# A nanobody against a tautomerase-like protein

The target was a 4-oxalocrotonate tautomerase-like domain-containing protein from Burkholderiaceae, possibly a single domain of it. Its site was largely helical, with small nonpolar residues set among charged ones.

Target sequence: MPTLEVYLPQGHADDRKASLIQGLTQATVDAIGAPAESVRILLSELPATNIGLGGKLTPAGLPVIIAILIAGRTDAQKEALIAALSETSVAVLDVPLQATRVIIKDIPNTSFGLGGQTARALGR

Starting nanobody: QLQLVESGGGLVQAGGSMRLSCAASGTISGYEIGWHRQAPGKQRELVAKIYRGATLYDDSVKGRFTISRDNTKNTVYLQMNSLKVEDTAVYYCAATNLRGGRDTYWGQGTQVTVSS

Structure prediction before any mutation:
Amino acid sequence: MPTLEVYLPQGHADDRKASLIQGLTQATVDAIGAPAESVRILLSELPATNIGLGGKLTPAGLPVIIAILIAGRTDAQKEALIAALSETSVAVLDVPLQATRVIIKDIPNTSFGLGGQTARALGR
Amino acid sequence: QLQLVESGGGLVQAGGSMRLSCAASGTISGYEIGWHRQAPGKQRELVAKIYRGATLYDDSVKGRFTISRDNTKNTVYLQMNSLKVEDTAVYYCAATNLRGGRDTYWGQGTQVTVSS
């Protein structure tokens, strides 16, 4: 049940954002075998005045993707996820690969809630 | 070393439809596949591209053209509807490996001619 927080600059058209959601969902399915319907993606658009890199305001500080996973994926799956999410960002946003940042946060199944129950309580 | 072969071009009347195919010599998973076109006297321009489930279109073809892929056949399609005379061009398939040096492999092109 991956949750992706995606930070990108303002100014992308709606169909480009829809394409990004579709591509990041498929990248997650391909890399870690999660069911597509379990992948939740939140896009946060930031104005240029809210994006910093090296102490300066610049859209070059994005995209940043935080992928929150219930712990248990292998190093190879995490490597594949980082690569696939980065490549999708390049393809859709026309950014250089070096500008992409992907952070994986593993959380215990006691720290993930669905419908008011922990993932552990749900057998996950 | 990936080889691409376009097919499906030809002559069509304005308002008509045509489907282009791009057959690859090997697996295209992990490649960004694009259709480009070059009209006489013009620079080659991107028309549509697909990577995994993400598709993008040039504004001039949105709503008329659809890019799709069949991974079992290593084939990418461009469905072109409501064709206009200005769509006349040589159409090229391109594959870009996003993981490495971003080498791009090109097909030989297929002519599309839209008559009024």

Each chain is numbered sequentially, without an antibody scheme. All structures and binding effects described here were computed, and none was measured.

The 116-residue nanobody met the site mainly through its second and third binding loops, CDR2 and CDR3. It served as the first running best.

## Lys49 to Val

Lys49 in CDR2, which formed a salt bridge with target Asp94 and a hydrogen bond to the backbone of target Ala91, became Val. With this substitution applied, predicted binding was greatly reduced. No reliable bound arrangement emerged, probably because a short hydrocarbon could replace neither polar interaction. Lys49 stayed.

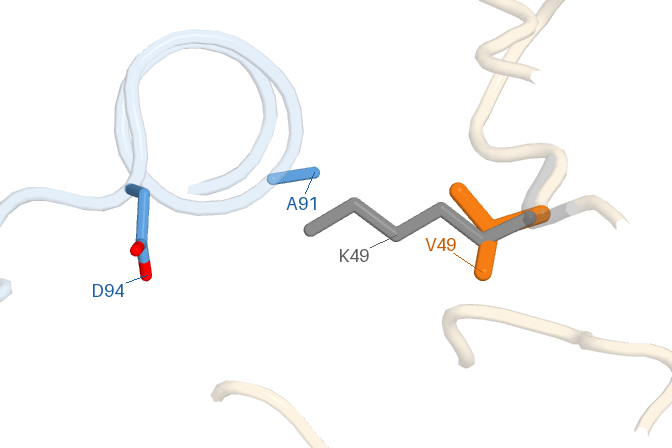
Lys49 to Val, with the old side chain gray, the new one orange, and target Ala91 and Asp94 blue. The close-ups each come from a single predicted structure, whose polar contacts are dashed; some don't hold up in repeat predictions, and the text doesn't count them.

## Ala54 to Gln, Leu98 to His and Arg99 to Lys

Binder Ala54 grazed target Ser19, Gly23 and Val92. In CDR3, Leu98 lay against target Glu87 and Ala91, and Arg99 paired with that glutamate. With Gln, His and Lys in their respective places, the modelled complex seemed far more loosely bound, and all three were dropped. The nanobody could not be placed with confidence; crowding at position 54 or disturbed CDR3 packing may have been responsible.

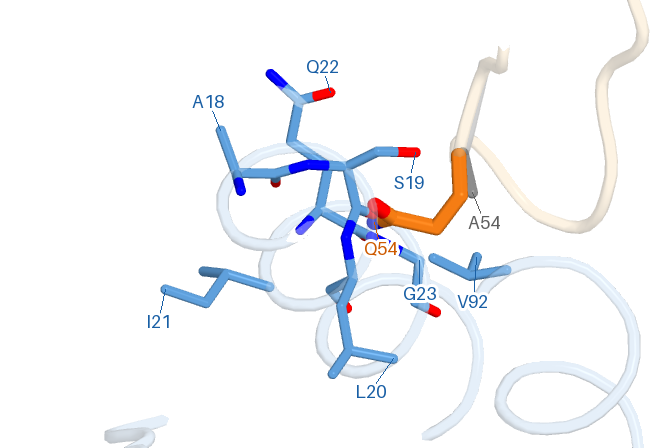
Ala54 to Gln, laid onto the earlier pose near target Ser19, Gly23 and Val92.

## Tyr51 to Arg and Gly53 to Tyr

In CDR2, Tyr51 hydrogen-bonded to target Glu87 and packed against target Glu87, Thr88 and Ala91, while Gly53 skimmed target Gln22, Gly23 and Gln26. What Arg51 and Tyr53 did, in essence, was sharply reduce predicted binding, and neither was kept. No dependable complex resulted. The lost ring or the added bulk at the glycine could each have been the cause.

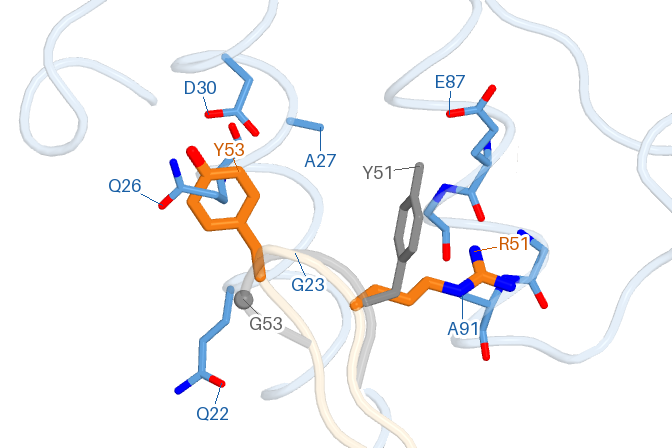
Tyr51 to Arg and Gly53 to Tyr, laid onto the earlier pose near target Gln22, Gln26, Glu87 and Ala91.

## Gly53 to Asp and Arg99 to Ala

Binder Gly53, beside target Gln22 and Gln26, became Asp, and Arg99, the partner of target Glu87, became Ala. Their effect on computed binding was to weaken it severely, so both were discarded. The binding geometry was uncertain. Alanine could not form the salt bridge, and aspartate may have fitted poorly against the helix.

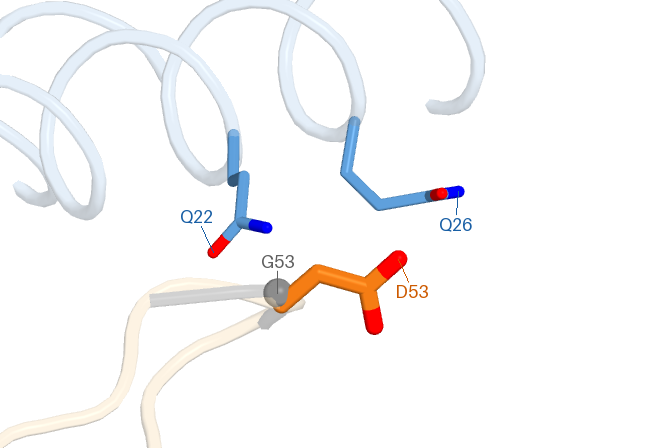
Gly53 to Asp, with target Gln22 and Gln26.

## Leu56 to Val and Asn97 to Arg

Leu56 in CDR2 rested on target Arg16 and Val92, whereas Asn97 in CDR3 had no lasting contact. Changing them to Val and Arg rendered the nanobody a more potent binder in the prediction, and this became the running best.

Val56 kept only the packing on target Arg16, and Arg97 found no steady partner. Binder Arg99 gained contact with target Leu97, while binder Arg52 lost a salt bridge to target Glu87. These shifts did not clearly explain the gain.

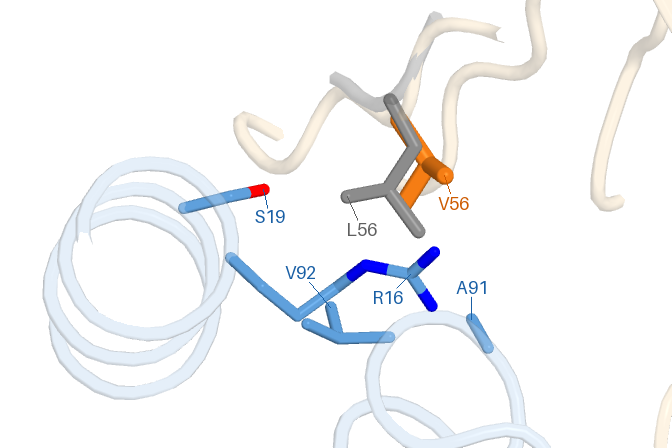
Leu56 to Val, with target Arg16, Ser19, Ala91 and Val92.

## Tyr51 to Leu

Binder Tyr51, hydrogen-bonded to target Glu87, was changed alone. With Leu in place, predicted binding was reduced, and tyrosine stayed. Leucine still touched target Glu87 and Ala91 but lost the hydrogen bond and the contact with target Thr88. Gains elsewhere, including the restored salt bridge from binder Arg52 to target Glu87, apparently did not compensate.

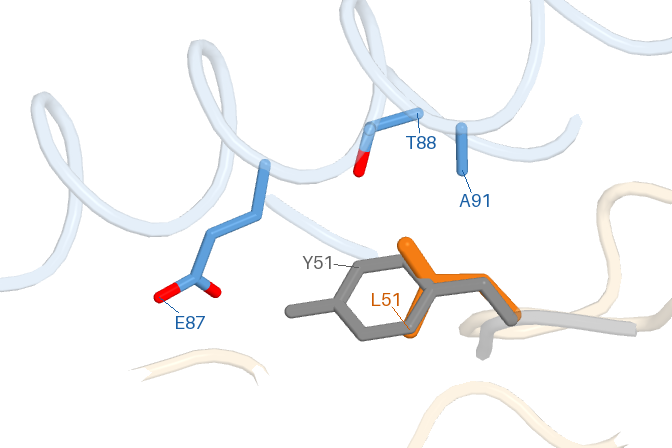
Tyr51 to Leu, with target Glu87, Thr88 and Ala91.

## Tyr51 to Ile, Arg99 to Gln and Arg102 to Glu

Binder Tyr51 and Arg99 both engaged target Glu87, and Arg102 in CDR3 brushed target Val90. With Ile, Gln and Glu substituted, the modelled complex seemed more loosely bound, and the set was dropped. Ile51 packed only against target Ala91, Gln99 offered a hydrogen bond in place of the salt bridge, and Glu102 made no steady contact. A weaker hold on target Glu87 was a plausible cause.

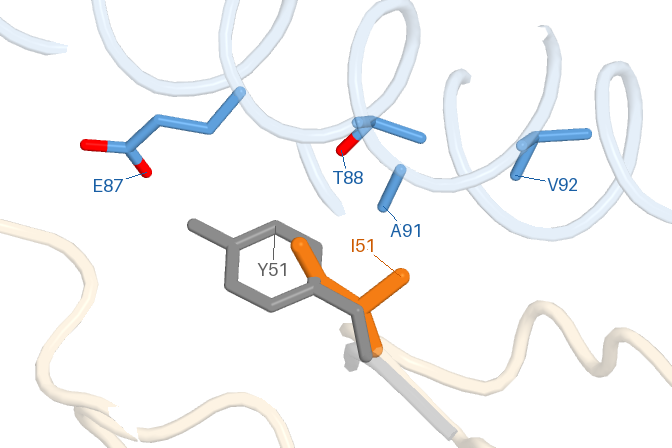
Tyr51 to Ile, with target Glu87, Thr88, Ala91 and Val92.

## Tyr51 to Ala and Arg52 to Tyr

Binder Tyr51 bonded to target Glu87, while its neighbor Arg52 lay along target Gln26 and Ala27 and paired with target Asp30. What Ala51 and Tyr52 did was reduce predicted binding, so the running best stood. Tyr52 packed against target Ala27, Ala84 and Glu87 and took over the hydrogen bond. However, Ala51 scarcely reached target Ala91, and binder Leu98 lost its packing there, suggesting a poorly filled interface.

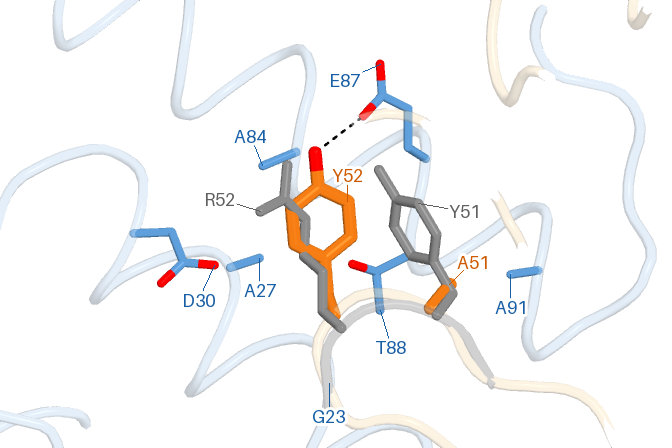
Tyr51 to Ala and Arg52 to Tyr, with target Ala27, Asp30, Ala84, Glu87 and Ala91.

## Glu32 to Ile

Glu32 in CDR1, which only grazed target Ala91, became Ile. The effect was to leave computed binding about as it was, and the substitution was not adopted. Ile32 packed against target Ala91, but binder Leu98 lost that contact and binder Arg99 lost target Leu97, so gains and losses may have cancelled.

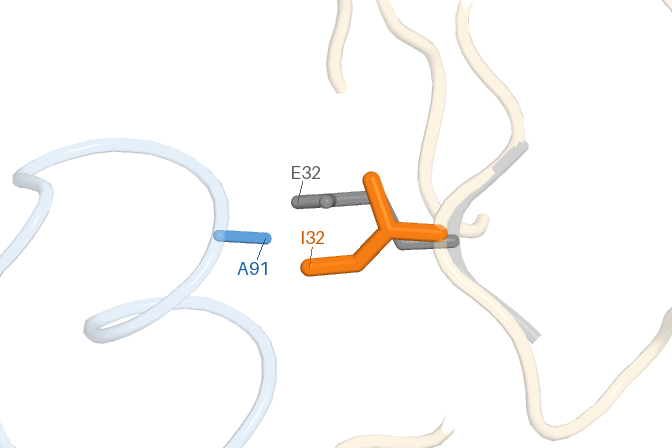
Glu32 to Ile, with target Ala91.

## Tyr31 to Leu and Arg52 to Tyr

Tyr31 in CDR1 had no steady partner, and binder Arg52 formed a salt bridge with target Asp30. Leu31 and Tyr52 together rendered the nanobody less potent in predicted binding and were set aside. Leu31 also lacked a partner, while Tyr52 covered target Gln26, Ala27, Asp30 and Ala84. The cost may have come from the lost salt bridge or from altered support for CDR1.

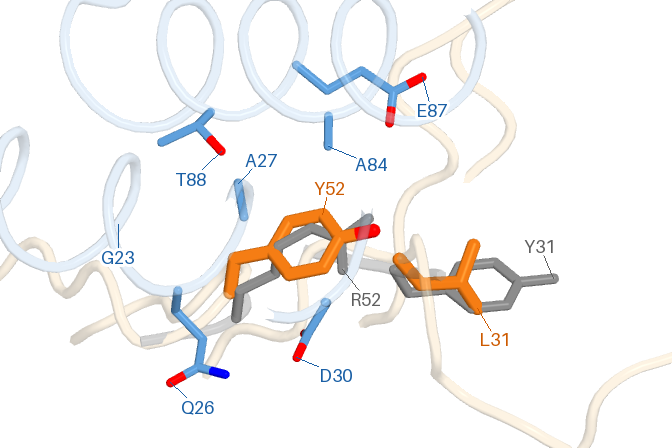
Tyr31 to Leu and Arg52 to Tyr, with target Gln26, Ala27, Asp30 and Ala84.

## Ala54 to Asn and Val56 to Glu

Binder Ala54 sat lightly against target Ser19, Gly23 and Val92, and Val56 leaned on target Arg16. With Asn and Glu introduced, predicted binding fell steeply, and both were rejected. No convincing complex formed, although glutamate might in principle have paired with the arginine. This patch may have preferred compact nonpolar side chains.

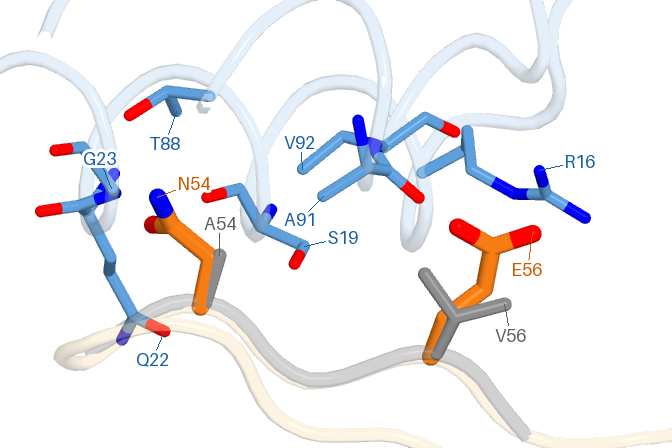
Ala54 to Asn and Val56 to Glu, laid onto the earlier pose near target Arg16, Ser19, Gly23 and Val92.

## Ile33 to Met, Tyr51 to His and Arg52 to Tyr

Ile33 in CDR1 made no lasting contact, while binder Tyr51 and Arg52 held target Glu87 and Asp30, respectively. With Met, His and Tyr substituted, the modelled complex seemed more tightly bound, giving a new running best.

His51 preserved the hydrogen bond to target Glu87, Tyr52 spread over target Gln26, Ala27, Asp30 and Ala84, and Met33 had no steady partner. Since Tyr52 had appeared in two poorer variants, its value perhaps depended on its neighbors, but no single substitution could be credited.

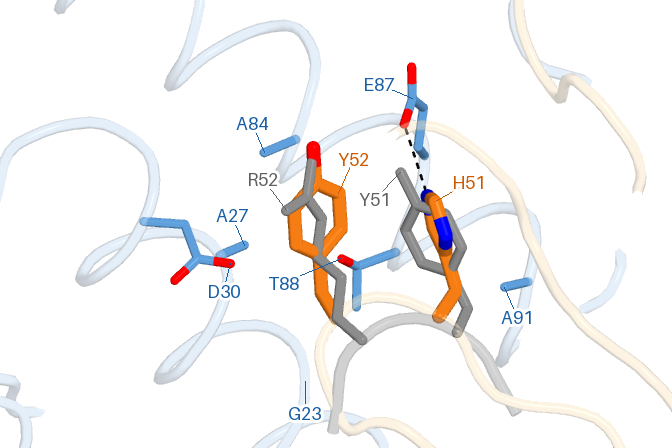
Tyr51 to His and Arg52 to Tyr, with target Ala27, Asp30, Ala84 and Glu87.

## Glu32 to Ile alongside Met33, His51 and Tyr52

Binder Glu32, still just reaching target Ala91, again became Ile. What the substitution did here was boost predicted binding, and it was carried forward. Ile32 packed against target Ala91 as binder His51 and Leu98 gave up that contact. A nonpolar side chain plausibly suited the alanine, though the contacts left unclear why it helped only in this background.

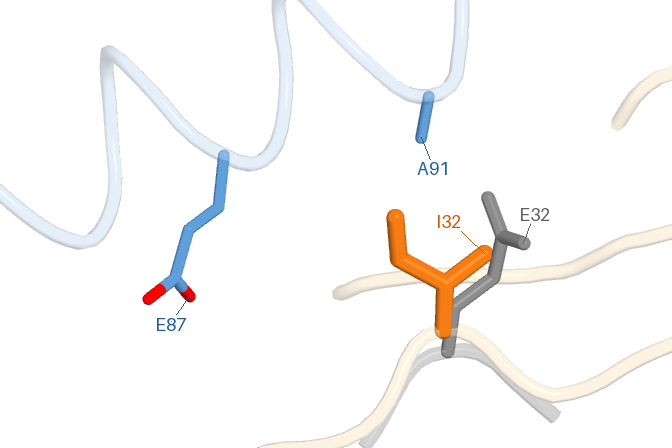
Glu32 to Ile, with target Glu87 and Ala91.

## His51 to Leu

Binder His51, which touched and hydrogen-bonded to target Glu87, became Leu. The effect on computed binding was to weaken it, so histidine remained. Leucine packed against target Glu87 and Ala91 without the hydrogen bond. Together with Tyr51 to Leu, this suggested that nonpolar packing could not replace a hydrogen-bonding ring here.

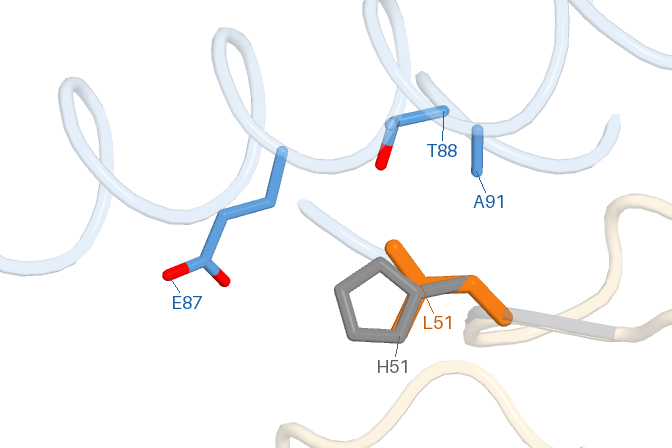
His51 to Leu, with target Glu87, Thr88 and Ala91.

## Thr104 to Asp

Thr104 in CDR3 had no steady contact with the target. Changing it to Asp rendered the nanobody more potent in predicted binding, and the variant became the running best. Asp104 made no steady contact either, but binder Arg99 gained packing against target Ala83, hinting at an indirect effect on the loop.

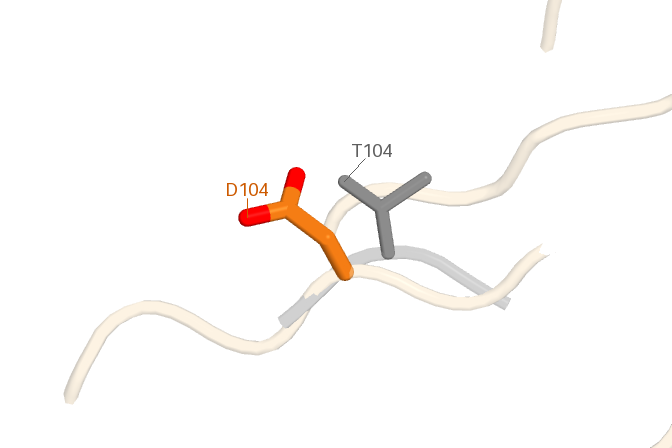
Thr104 to Asp, with no target residue near enough to be drawn.

## Gly30 to His and Tyr52 to Phe

Gly30 in CDR1 skimmed target Glu87, and binder Tyr52 covered target Gln26, Ala27, Asp30 and Ala84. With His and Phe introduced, predicted binding was enhanced, and both were kept. Binder His30 hydrogen-bonded to target Asp30, while Phe52 retained the tyrosine's packing. The hydroxyl thus appeared dispensable, and the new bond may have helped, although the two effects were not separated.

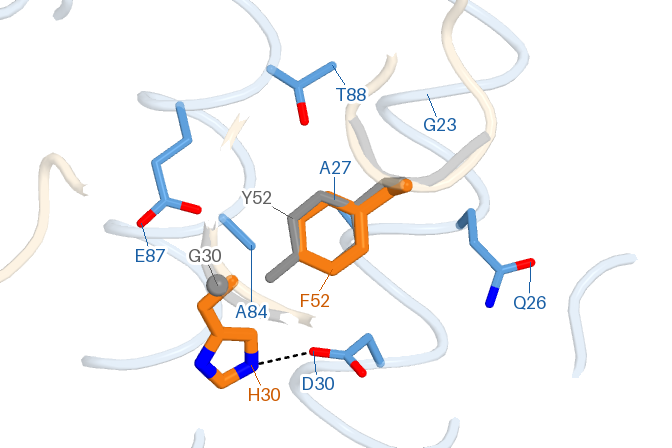
Gly30 to His and Tyr52 to Phe, with target Gln26, Ala27, Asp30 and Ala84.

## Gly53 to Ser, Ala54 to Gln and Val56 to Gln

Binder Gly53 brushed target Gln22, Ala54 grazed target Ser19, Gly23, Thr88 and Val92, and Val56 rested on target Arg16 and Val92. With Ser53, Gln54 and Gln56, the modelled complex seemed far more loosely bound, and the running best stood. No trustworthy placement was found, possibly because larger polar groups crowded CDR2 away from the helices.

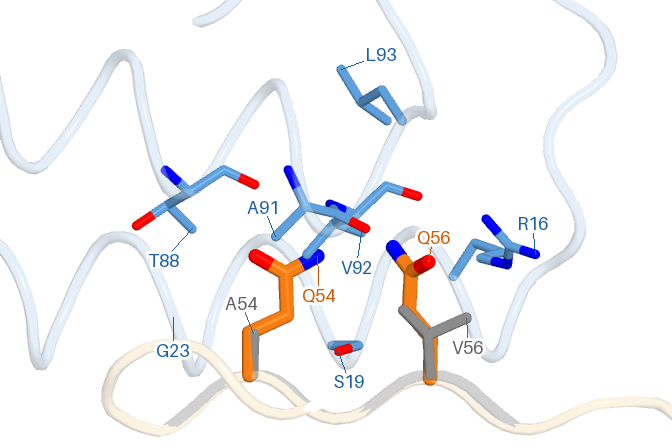
Ala54 to Gln and Val56 to Gln, laid onto the earlier pose near target Arg16, Ser19, Gly23 and Val92.

## The resulting design

The best design overall carried Gly30 to His, Glu32 to Ile, Ile33 to Met, Tyr51 to His, Arg52 to Phe, Leu56 to Val, Asn97 to Arg and Thr104 to Asp. It was predicted to bind far better than the starting nanobody, with a confidently modelled interface.

Final sequence: QLQLVESGGGLVQAGGSMRLSCAASGTISHYIMGWHRQAPGKQRELVAKIHFGATVYDDSVKGRFTISRDNTKNTVYLQMNSLKVEDTAVYYCAATRLRGGRDDYWGQGTQVTVSS

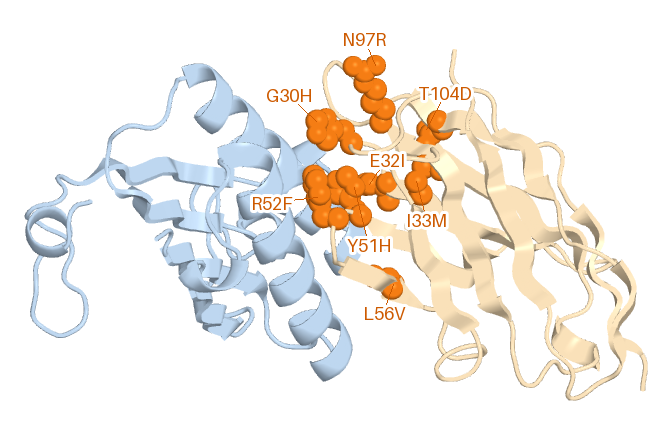
The whole final complex, with the target pale blue, the binder pale orange and side chains that differ from the start as orange spheres.

## What the target wanted from a binder

The predictions favored polar partners for the target's acidic residues: Lys49 for target Asp94, His30 for target Asp30, and both Arg99 and a hydrogen-bonding ring at position 51 for target Glu87. Nonpolar packing surrounded these, with Phe52 over target Ala27 and Ala84, Ile32 on target Ala91, Val56 on target Arg16 and Val92, and Leu98 on target Val90 and Leu97. The backbone of binder Thr55 still bonded to target Ser19, and framework Lys62 still paired with target Asp15, though neither was varied.

The predictions disfavored valine at binder position 49 and aliphatic residues at 51. Every variant that enlarged binder Gly53 or Ala54, or made position 56 polar, also fared far worse, although always alongside other substitutions. The favored binder kept that stretch of CDR2 compact and uncharged where it met the helices.